The target is a DUF4854 domain-containing protein from Lachnospiraceae.

Target sequence: MEDFVNSDIMQQQLETQLASLEGSGIALNLTAEDNKLIYNFTIEDADLSAALAADPSTLESSLQSQASTFESVASSLKAAVEVENPVVVVRYLDNTGAEIVAQEFAG

Starting antibody Fv, with heavy (H:) and light (L:) chains each numbered sequentially: VH: EVQLVESGGGLVQPGGSLRLSCAASGFTIGDYYMHWVRQAPGKGLEWVARIKVSDGSTRYADSVKGRFTISADTSKNTAYLQMNSLRAEDTAVYYCARGLRRSGVLYGDLEYWGQGTLVTVSS VL: DIQMTQSPSSLSASVGDRVTITCRASQDLGPGLDLGLAWYQQKPGKAPKLLIYWLTFLQSGVPSRFSGSGSGTDFTLTISSLQPEDFATYYCQQPNNGRLTFGQGTKVEIK

Co-folded model of the target and the binder:
Amino acid sequence: MEDFVNSDIMQQQLETQLASLEGSGIALNLTAEDNKLIYNFTIEDADLSAALAADPSTLESSLQSQASTFESVASSLKAAVEVENPVVVVRYLDNTGAEIVAQEFAG
Amino acid sequence: EVQLVESGGGLVQPGGSLRLSCAASGFTIGDYYMHWVRQAPGKGLEWVARIKVSDGSTRYADSVKGRFTISADTSKNTAYLQMNSLRAEDTAVYYCARGLRRSGVLYGDLEYWGQGTLVTVSS
Amino acid sequence: DIQMTQSPSSLSASVGDRVTITCRASQDLGPGLDLGLAWYQQKPGKAPKLLIYWLTFLQSGVPSRFSGSGSGTDFTLTISSLQPEDFATYYCQQPNNGRLTFGQGTKVEIK
């Protein structure tokens, strides 16, 4: 999974996503762990981070609305990586890097 | 108390120029995104431009790009909109607005607004 | 760029009614960007006032009868029990690609 995350194709897709997020208050970083491709969305504002940690329902709804998108990414990973049963994990992190919510998506 | 006071509006002929000022008080503009939003008579809101005051980076609406320049002077705590090559469709009330408190994170969510200054572009 | 389309353009309602205003993006905003939508109230002759930021968070001093929701392309402002002071035009606003886009507005008239 790490080699796929660091591939030219994935880094180009990441650049496009980062450009669209510029100045939105959300940063994106991709990581890999075993069979997981991990989207790390960091909420950079401390006040919003505290509010969302106290009530994460908005972030949970956002994850659910994007389920088909991330399930499609997970399905595509089966052809792109050698690991068994690849999955996508999407995390929202607070401004210190602590996890607020996370959800796993399978193809 | 946060206040934004726009000035410099008026009547100008097509092809003319104006400079709008937004004097800020109750906060330091250097920590924020500052914006200009306009509203033509009887029309909706149109975002015009913004500046991240800390690093000077700017963005413009396509309708004004190349003709308008947003700037800021932290020593005067004032943002500006230089408007060149004015057209009849630029006729509007121009509002100055401030984004949420932390300029390095959020550029939207226009928390404070001035009362606006009218620009009329007419022959 | 993203276009934001509000519906309805105008409505007339009685005090106490539940009012719903929708805002639709021309394309899916994607993860992260769908969180940045704001709602503004503007009364005649006044500057706009921020009501809701980040979909659901009420700005300080905004009554709890206002609420926001939505995801993807479809977003909603709800006024649970319309009051006489809620006569205004309402705008959604979305940050995108370092720029801001407003919806065209929804005028709410009270009988």

All structures and binding outcomes here are computed predictions, and none has been measured.

The first mutant swaps L:Gly30 to Leu in CDR-L1, where the glycine grazes the target's Gln66 (target residues carry no prefix). It is predicted to stick as well as its parent, the starting design. The leucine reaches Gln17 and Ser20, but these polar partners probably offer a greasy side chain little reward. The parent stays.

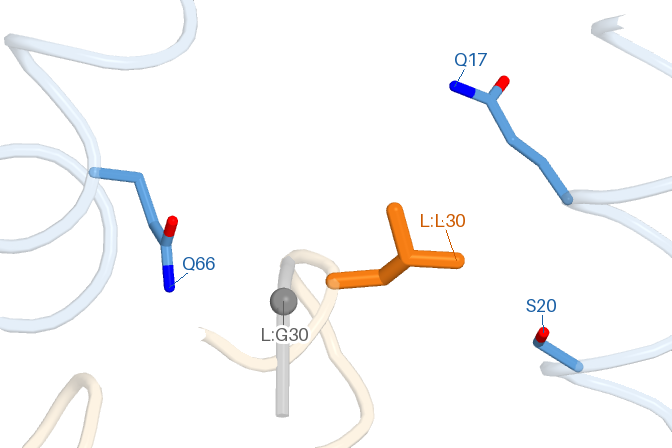
L:Gly30 to Leu beside Gln17, Ser20 and Gln66, with the old residue gray, the new one orange and the target's residues blue. In every panel, a dashed line is a polar contact in that particular model; a bond that most other predictions lack is treated as absent in the text.

Next come L:Tyr53 to Gln and L:Phe57 to Trp. The framework tyrosine rests on Leu48, and the CDR-L2 phenylalanine on Ala51 and Leu52. Engagement will likely be impaired, and the pair is dropped. The complex cannot be modelled reliably; lost hydrophobic cover or an oversized ring could each be responsible.

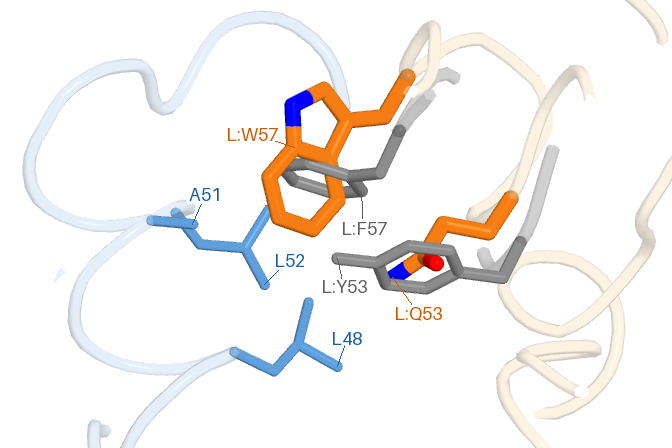
L:Tyr53 to Gln and L:Phe57 to Trp, with Leu48, Ala51 and Leu52.

In CDR-L3, L:Asn97 to Asp alters a residue that skims Ala19 and Ser20. This mutant is predicted to grip about the same. The aspartate, similar in shape, makes equally faint contact, and its charge apparently gains nothing. The parent is unchanged.

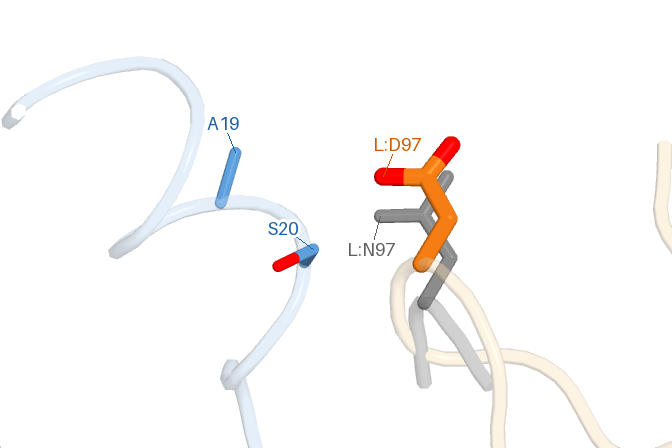
L:Asn97 to Asp near Ala19 and Ser20.

Another mutant combines H:Arg102 to Leu, H:Leu106 to Phe, L:Pro31 to Arg and L:Gly32 to Asp. In CDR-H3, the arginine brushes Asp45 and the leucine leans on Leu48. In CDR-L1, the proline nestles against Phe41, Gln66 and Phe70, while the glycine just reaches Leu21, Ile26 and Tyr92. Predicted binding is worse than the parent's, so none is kept. No dependable arrangement emerges. Putting charges against a largely hydrophobic surface is a plausible cause, though the swaps cannot be judged separately.

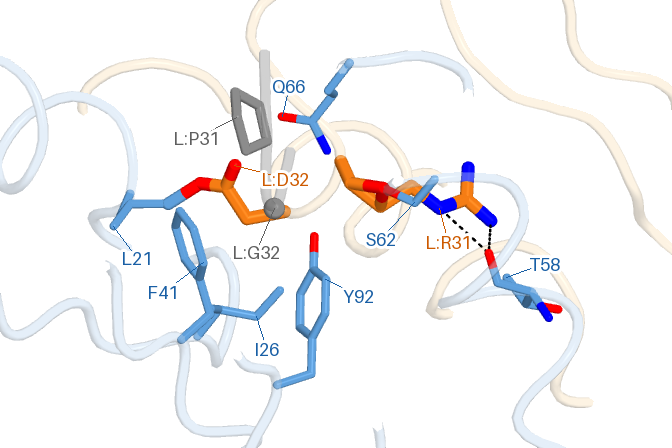
L:Pro31 to Arg and L:Gly32 to Asp, with Leu21, Ile26, Phe41, Gln66 and Tyr92.

H:Leu106 to Ile comes paired with L:Leu35 to Phe. The former leucine touches Leu48; the latter sits among Ile26, Leu59 and Tyr92. Engagement is expected to suffer, and the parent stands. The mutant's placement is uncertain, but since both swaps remain hydrophobic, I suspect shape, perhaps a ring too large for the leucine's niche.

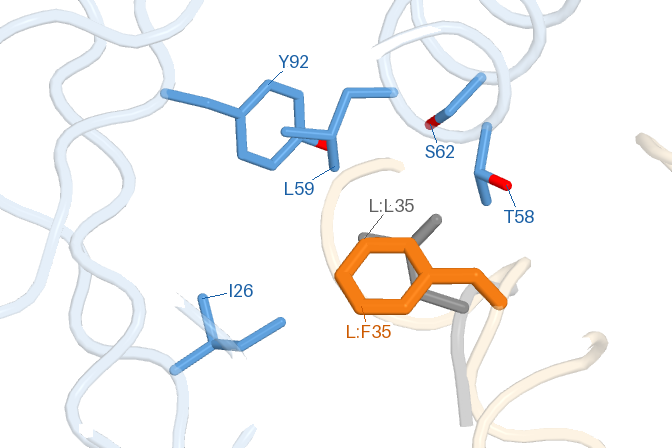
L:Leu35 to Phe among Ile26, Leu59 and Tyr92.

L:Tyr53 to Lys, made alone, replaces the ring lying on Leu48. The predicted grip is worse, and the swap is discarded. Again there is no trustworthy model. As with the earlier glutamine, a polar tip is probably a poor substitute for an aromatic face beside this leucine.

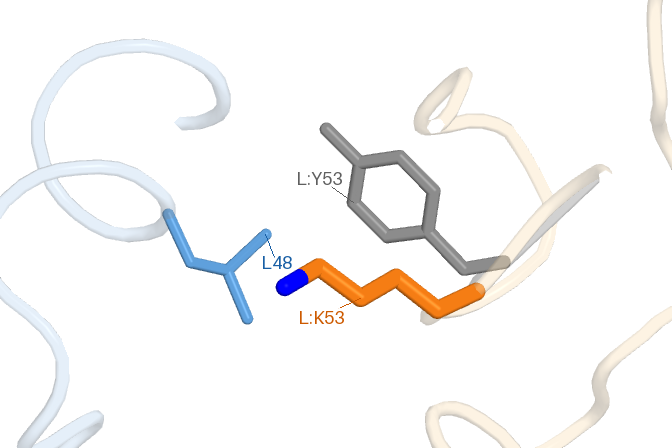
L:Tyr53 to Lys beside Leu48.

Now L:Leu33 to Ser is combined with L:Asn97 to Asp. The CDR-L1 leucine lies against Ser20 and Leu21, and the asparagine skims Ala19 and Ser20. This binder is predicted to stick far better than the parent. L:Ser33 hydrogen-bonds to Ser20, including its backbone, and L:Asp97 forms a backbone hydrogen bond with Ala19, despite lying near the like-charged Glu22. Elsewhere, H:Ser103 gains hydrogen bonds to Asp45 and Asp47, and H:Tyr107 to Asp45, while L:Thr56 loses its bond to Thr58. Since the aspartate alone was neutral, the serine probably matters, perhaps by letting the loops settle differently, although it is never tested alone. This mutant becomes the parent.

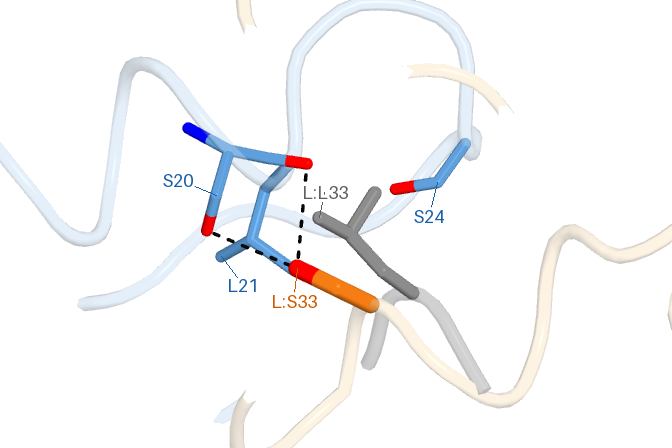
L:Leu33 to Ser with Ser20, Leu21 and Ser24.

L:Leu29 to Met changes a CDR-L1 residue in faint contact with Ser20. Engagement will likely be weakened, so the leucine stays. The methionine's backbone hydrogen-bonds to Ser20 and H:Arg101 gains a salt bridge to Asp45, but H:Ser103 lets go of Asp45 and Asp47. That distant rearrangement may be a poor trade.

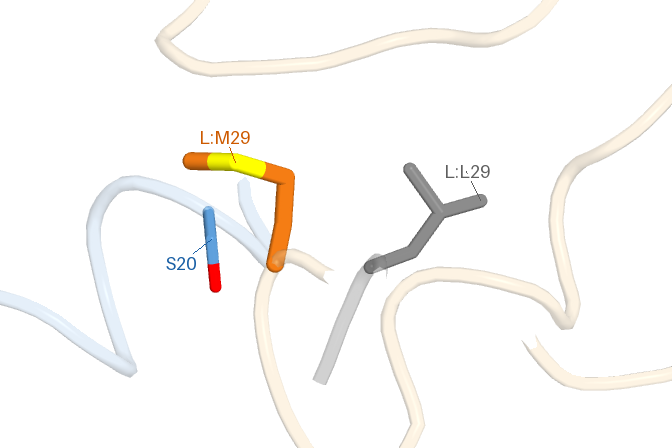
L:Leu29 to Met beside Ser20.

The next mutant carries L:Gly32 to Lys and L:Asp34 to Pro. The glycine lightly touches Leu21, Ile26, Phe41 and Tyr92, and the aspartate hydrogen-bonds to Ser62. It is predicted to grip far worse and is set aside. Its position on the target is unresolved. Lysine could crowd the hydrophobic surface, while proline would remove the hydrogen-bonding side chain and constrain the loop.

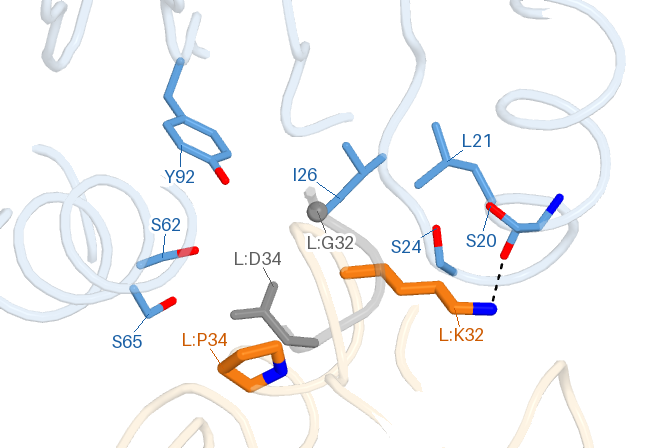
L:Gly32 to Lys and L:Asp34 to Pro, with Leu21, Ile26, Ser62 and Tyr92.

L:Gly30 to Pro revisits the glycine that grazes Gln66. The mutant is expected to stick far worse than the parent, which is retained. The proline makes no lasting contact, and the hydrogen bonds from H:Ser103 to Asp47 and H:Tyr107 to Asp45 disappear. Leucine was tolerated here in the starting design, so backbone restriction, directly before L:Pro31, seems a likelier cause than bulk.

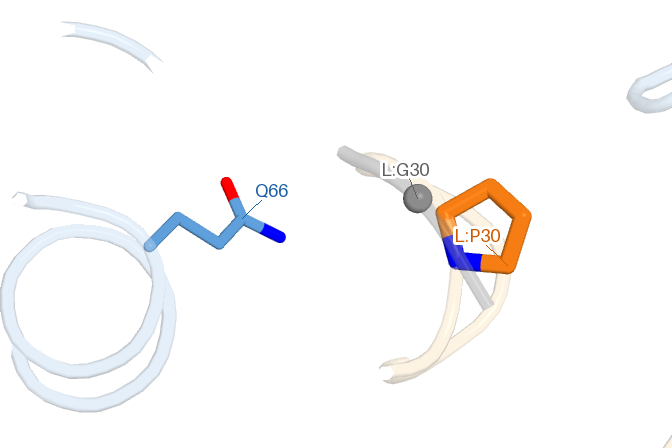
L:Gly30 to Pro near Gln66.

L:Pro95 to Leu replaces a CDR-L3 residue that only brushes Ser20 and Glu22. Engagement will likely be enhanced. The leucine settles against Gly23, as does H:Tyr33. The backbone bond of L:Asp97 moves from Ala19 to Ser20, and L:Ser33 gives up part of its bonding to Ser20. A longer side chain and a freer backbone probably fit the exposed glycine loop more closely. This is the new parent.

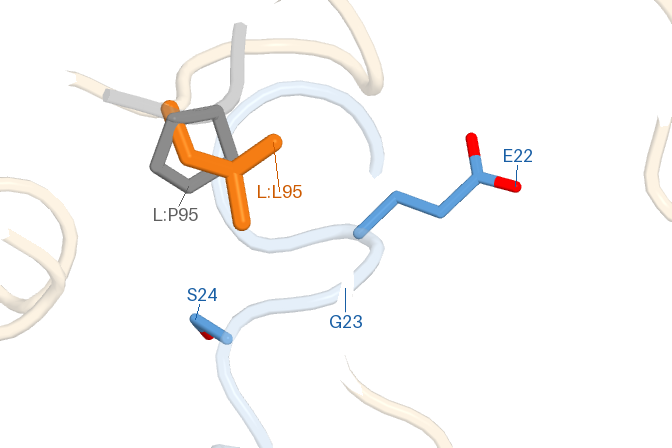
L:Pro95 to Leu with Glu22, Gly23 and Ser24.

H:Arg102 to Gly is tried with L:Trp54 to Leu. The arginine now forms a salt bridge with Asp47. The CDR-L2 tryptophan contacts Ile26, Ile43, Leu48, Leu52 and Leu59, and hydrogen-bonds to the backbone of Ser24. The modelled grip is far worse, and both swaps are rejected. No reliable complex results. Leucine can match neither the indole's breadth nor its hydrogen bond, which makes it my main suspect, though the arginine's loss may contribute.

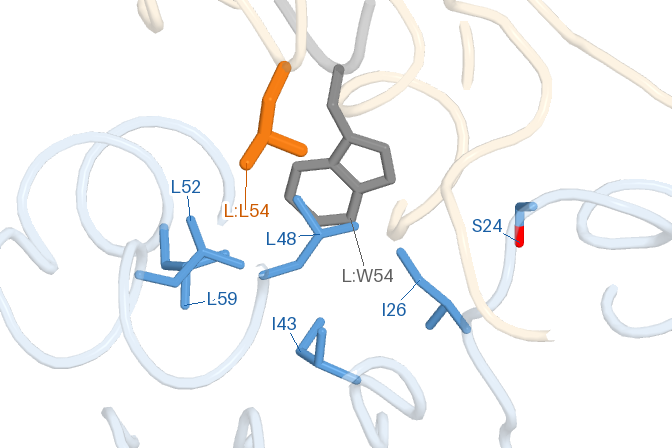
L:Trp54 to Leu with Ser24, Ile26, Ile43, Leu48, Leu52 and Leu59.

L:Asp34 to Gln singles out the partner of Ser62. This binder is predicted to stick far worse, so the aspartate remains. The longer, neutral glutamine bonds to Ser65 instead, and the salt bridge between H:Arg102 and Asp47 is lost. As the proline mutant also hinted, a short carboxylate aimed at Ser62 may help hold the interface in register.

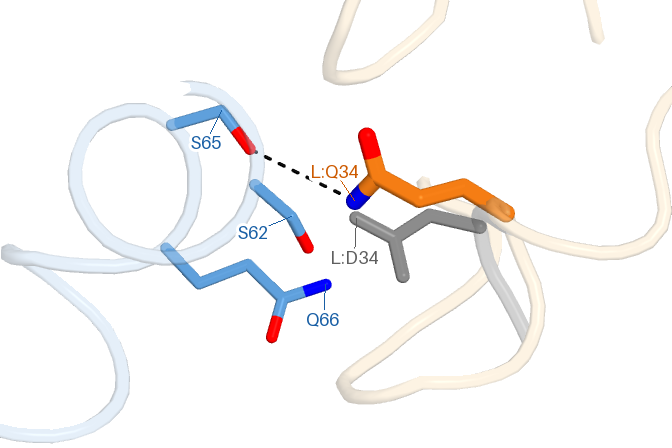
L:Asp34 to Gln with Ser62, Ser65 and Gln66.

A further mutant joins H:Leu106 to Val, H:Gly108 to Leu and H:Leu110 to Ala in CDR-H3 with L:Asp97 to Phe. H:Leu106 by now only grazes Gly23, H:Gly108 shares a backbone hydrogen bond with it, and H:Leu110 has no stable contact. L:Asp97 touches Ala19 and bonds to Ser20, still near Glu22. Engagement is expected to improve. H:Leu108 keeps the backbone bond and also covers Gly23, while the valine and alanine remain peripheral. L:Phe97 lies across Thr16, Ala19 and Ser20, removing the like-charge pairing. The L:Leu29 backbone now bonds to Ser20, while L:Ser33 loses its bond there and H:Arg102 its salt bridge. Added packing and reduced repulsion plausibly outweigh the losses, though no single swap can be credited. All are carried into the parent.

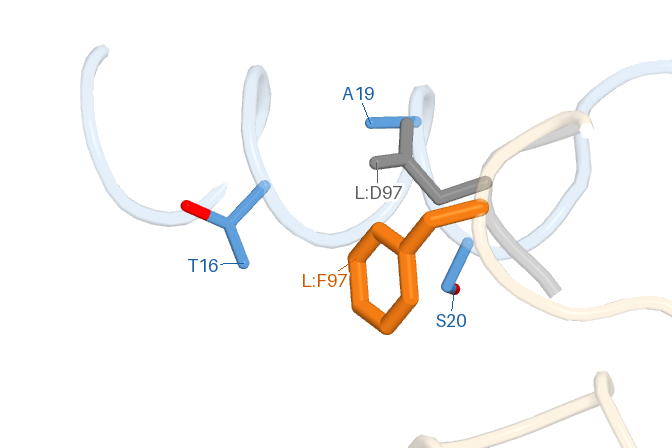
L:Asp97 to Phe with Thr16, Ala19 and Ser20.

L:Gly32 to Leu changes the glycine lying lightly against Leu21, Ile26, Ser62 and Tyr92. The mutant is predicted to grip worse and is not adopted. The leucine does reach Ile26, Phe41 and Tyr92, but L:Leu35 loses Leu59 and Tyr92, and L:Leu29 its bond to Ser20. It seems to displace its neighbours, and a shortage of room would also fit the aspartate and lysine mutants.

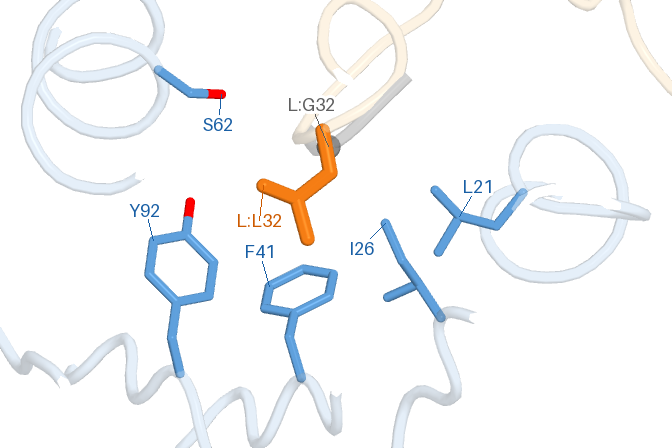
L:Gly32 to Leu with Leu21, Ile26, Phe41, Ser62 and Tyr92.

The best design overall therefore differs from the start by H:Leu106 to Val, H:Gly108 to Leu, H:Leu110 to Ala, L:Leu33 to Ser, L:Pro95 to Leu and L:Asn97 to Phe. It is predicted to bind far better than the start, with a confidently modelled interface.

Its sequence: VH: EVQLVESGGGLVQPGGSLRLSCAASGFTIGDYYMHWVRQAPGKGLEWVARIKVSDGSTRYADSVKGRFTISADTSKNTAYLQMNSLRAEDTAVYYCARGLRRSGVVYLDAEYWGQGTLVTVSS VL: DIQMTQSPSSLSASVGDRVTITCRASQDLGPGSDLGLAWYQQKPGKAPKLLIYWLTFLQSGVPSRFSGSGSGTDFTLTISSLQPEDFATYYCQQLNFGRLTFGQGTKVEIK

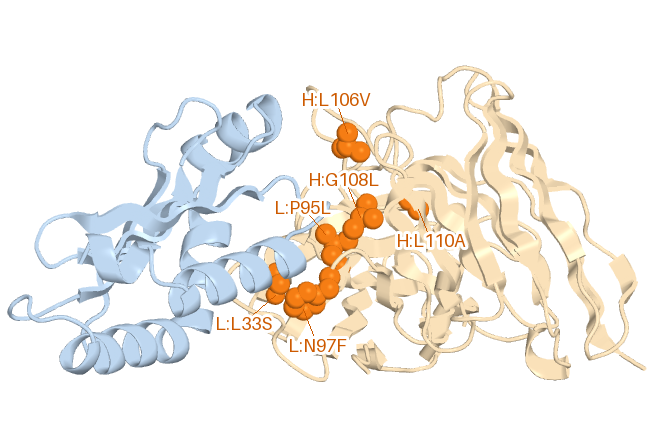
The final complex, with the target pale blue, the binder pale orange and side chains that differ from the start as orange spheres.

For this target, the predictions favor closely fitted hydrophobic contacts with a polar rim. L:Trp54 and L:Leu35 cover the surface around Ile26 and Leu59, L:Phe57 covers Leu48, Ala51 and Leu52, and L:Pro31 meets Phe41 and Phe70, with the aromatic L:Tyr53 also worth keeping. Around them, the models favor a short acid at L:34 for Ser62, hydroxyls at H:103 and H:107 for Asp45, and arginines at H:50 and H:59 for Glu22. The predicted gains come with a small polar residue at L:33, leucine at L:95 against the Gly23–Ser24 loop and, as part of a group, leucine at H:108 and phenylalanine at L:97. The predictions argue against any bulk at L:32, methionine at L:29, proline at L:30, lengthening and neutralizing L:Asp34, and putting charges on the hydrophobic surface.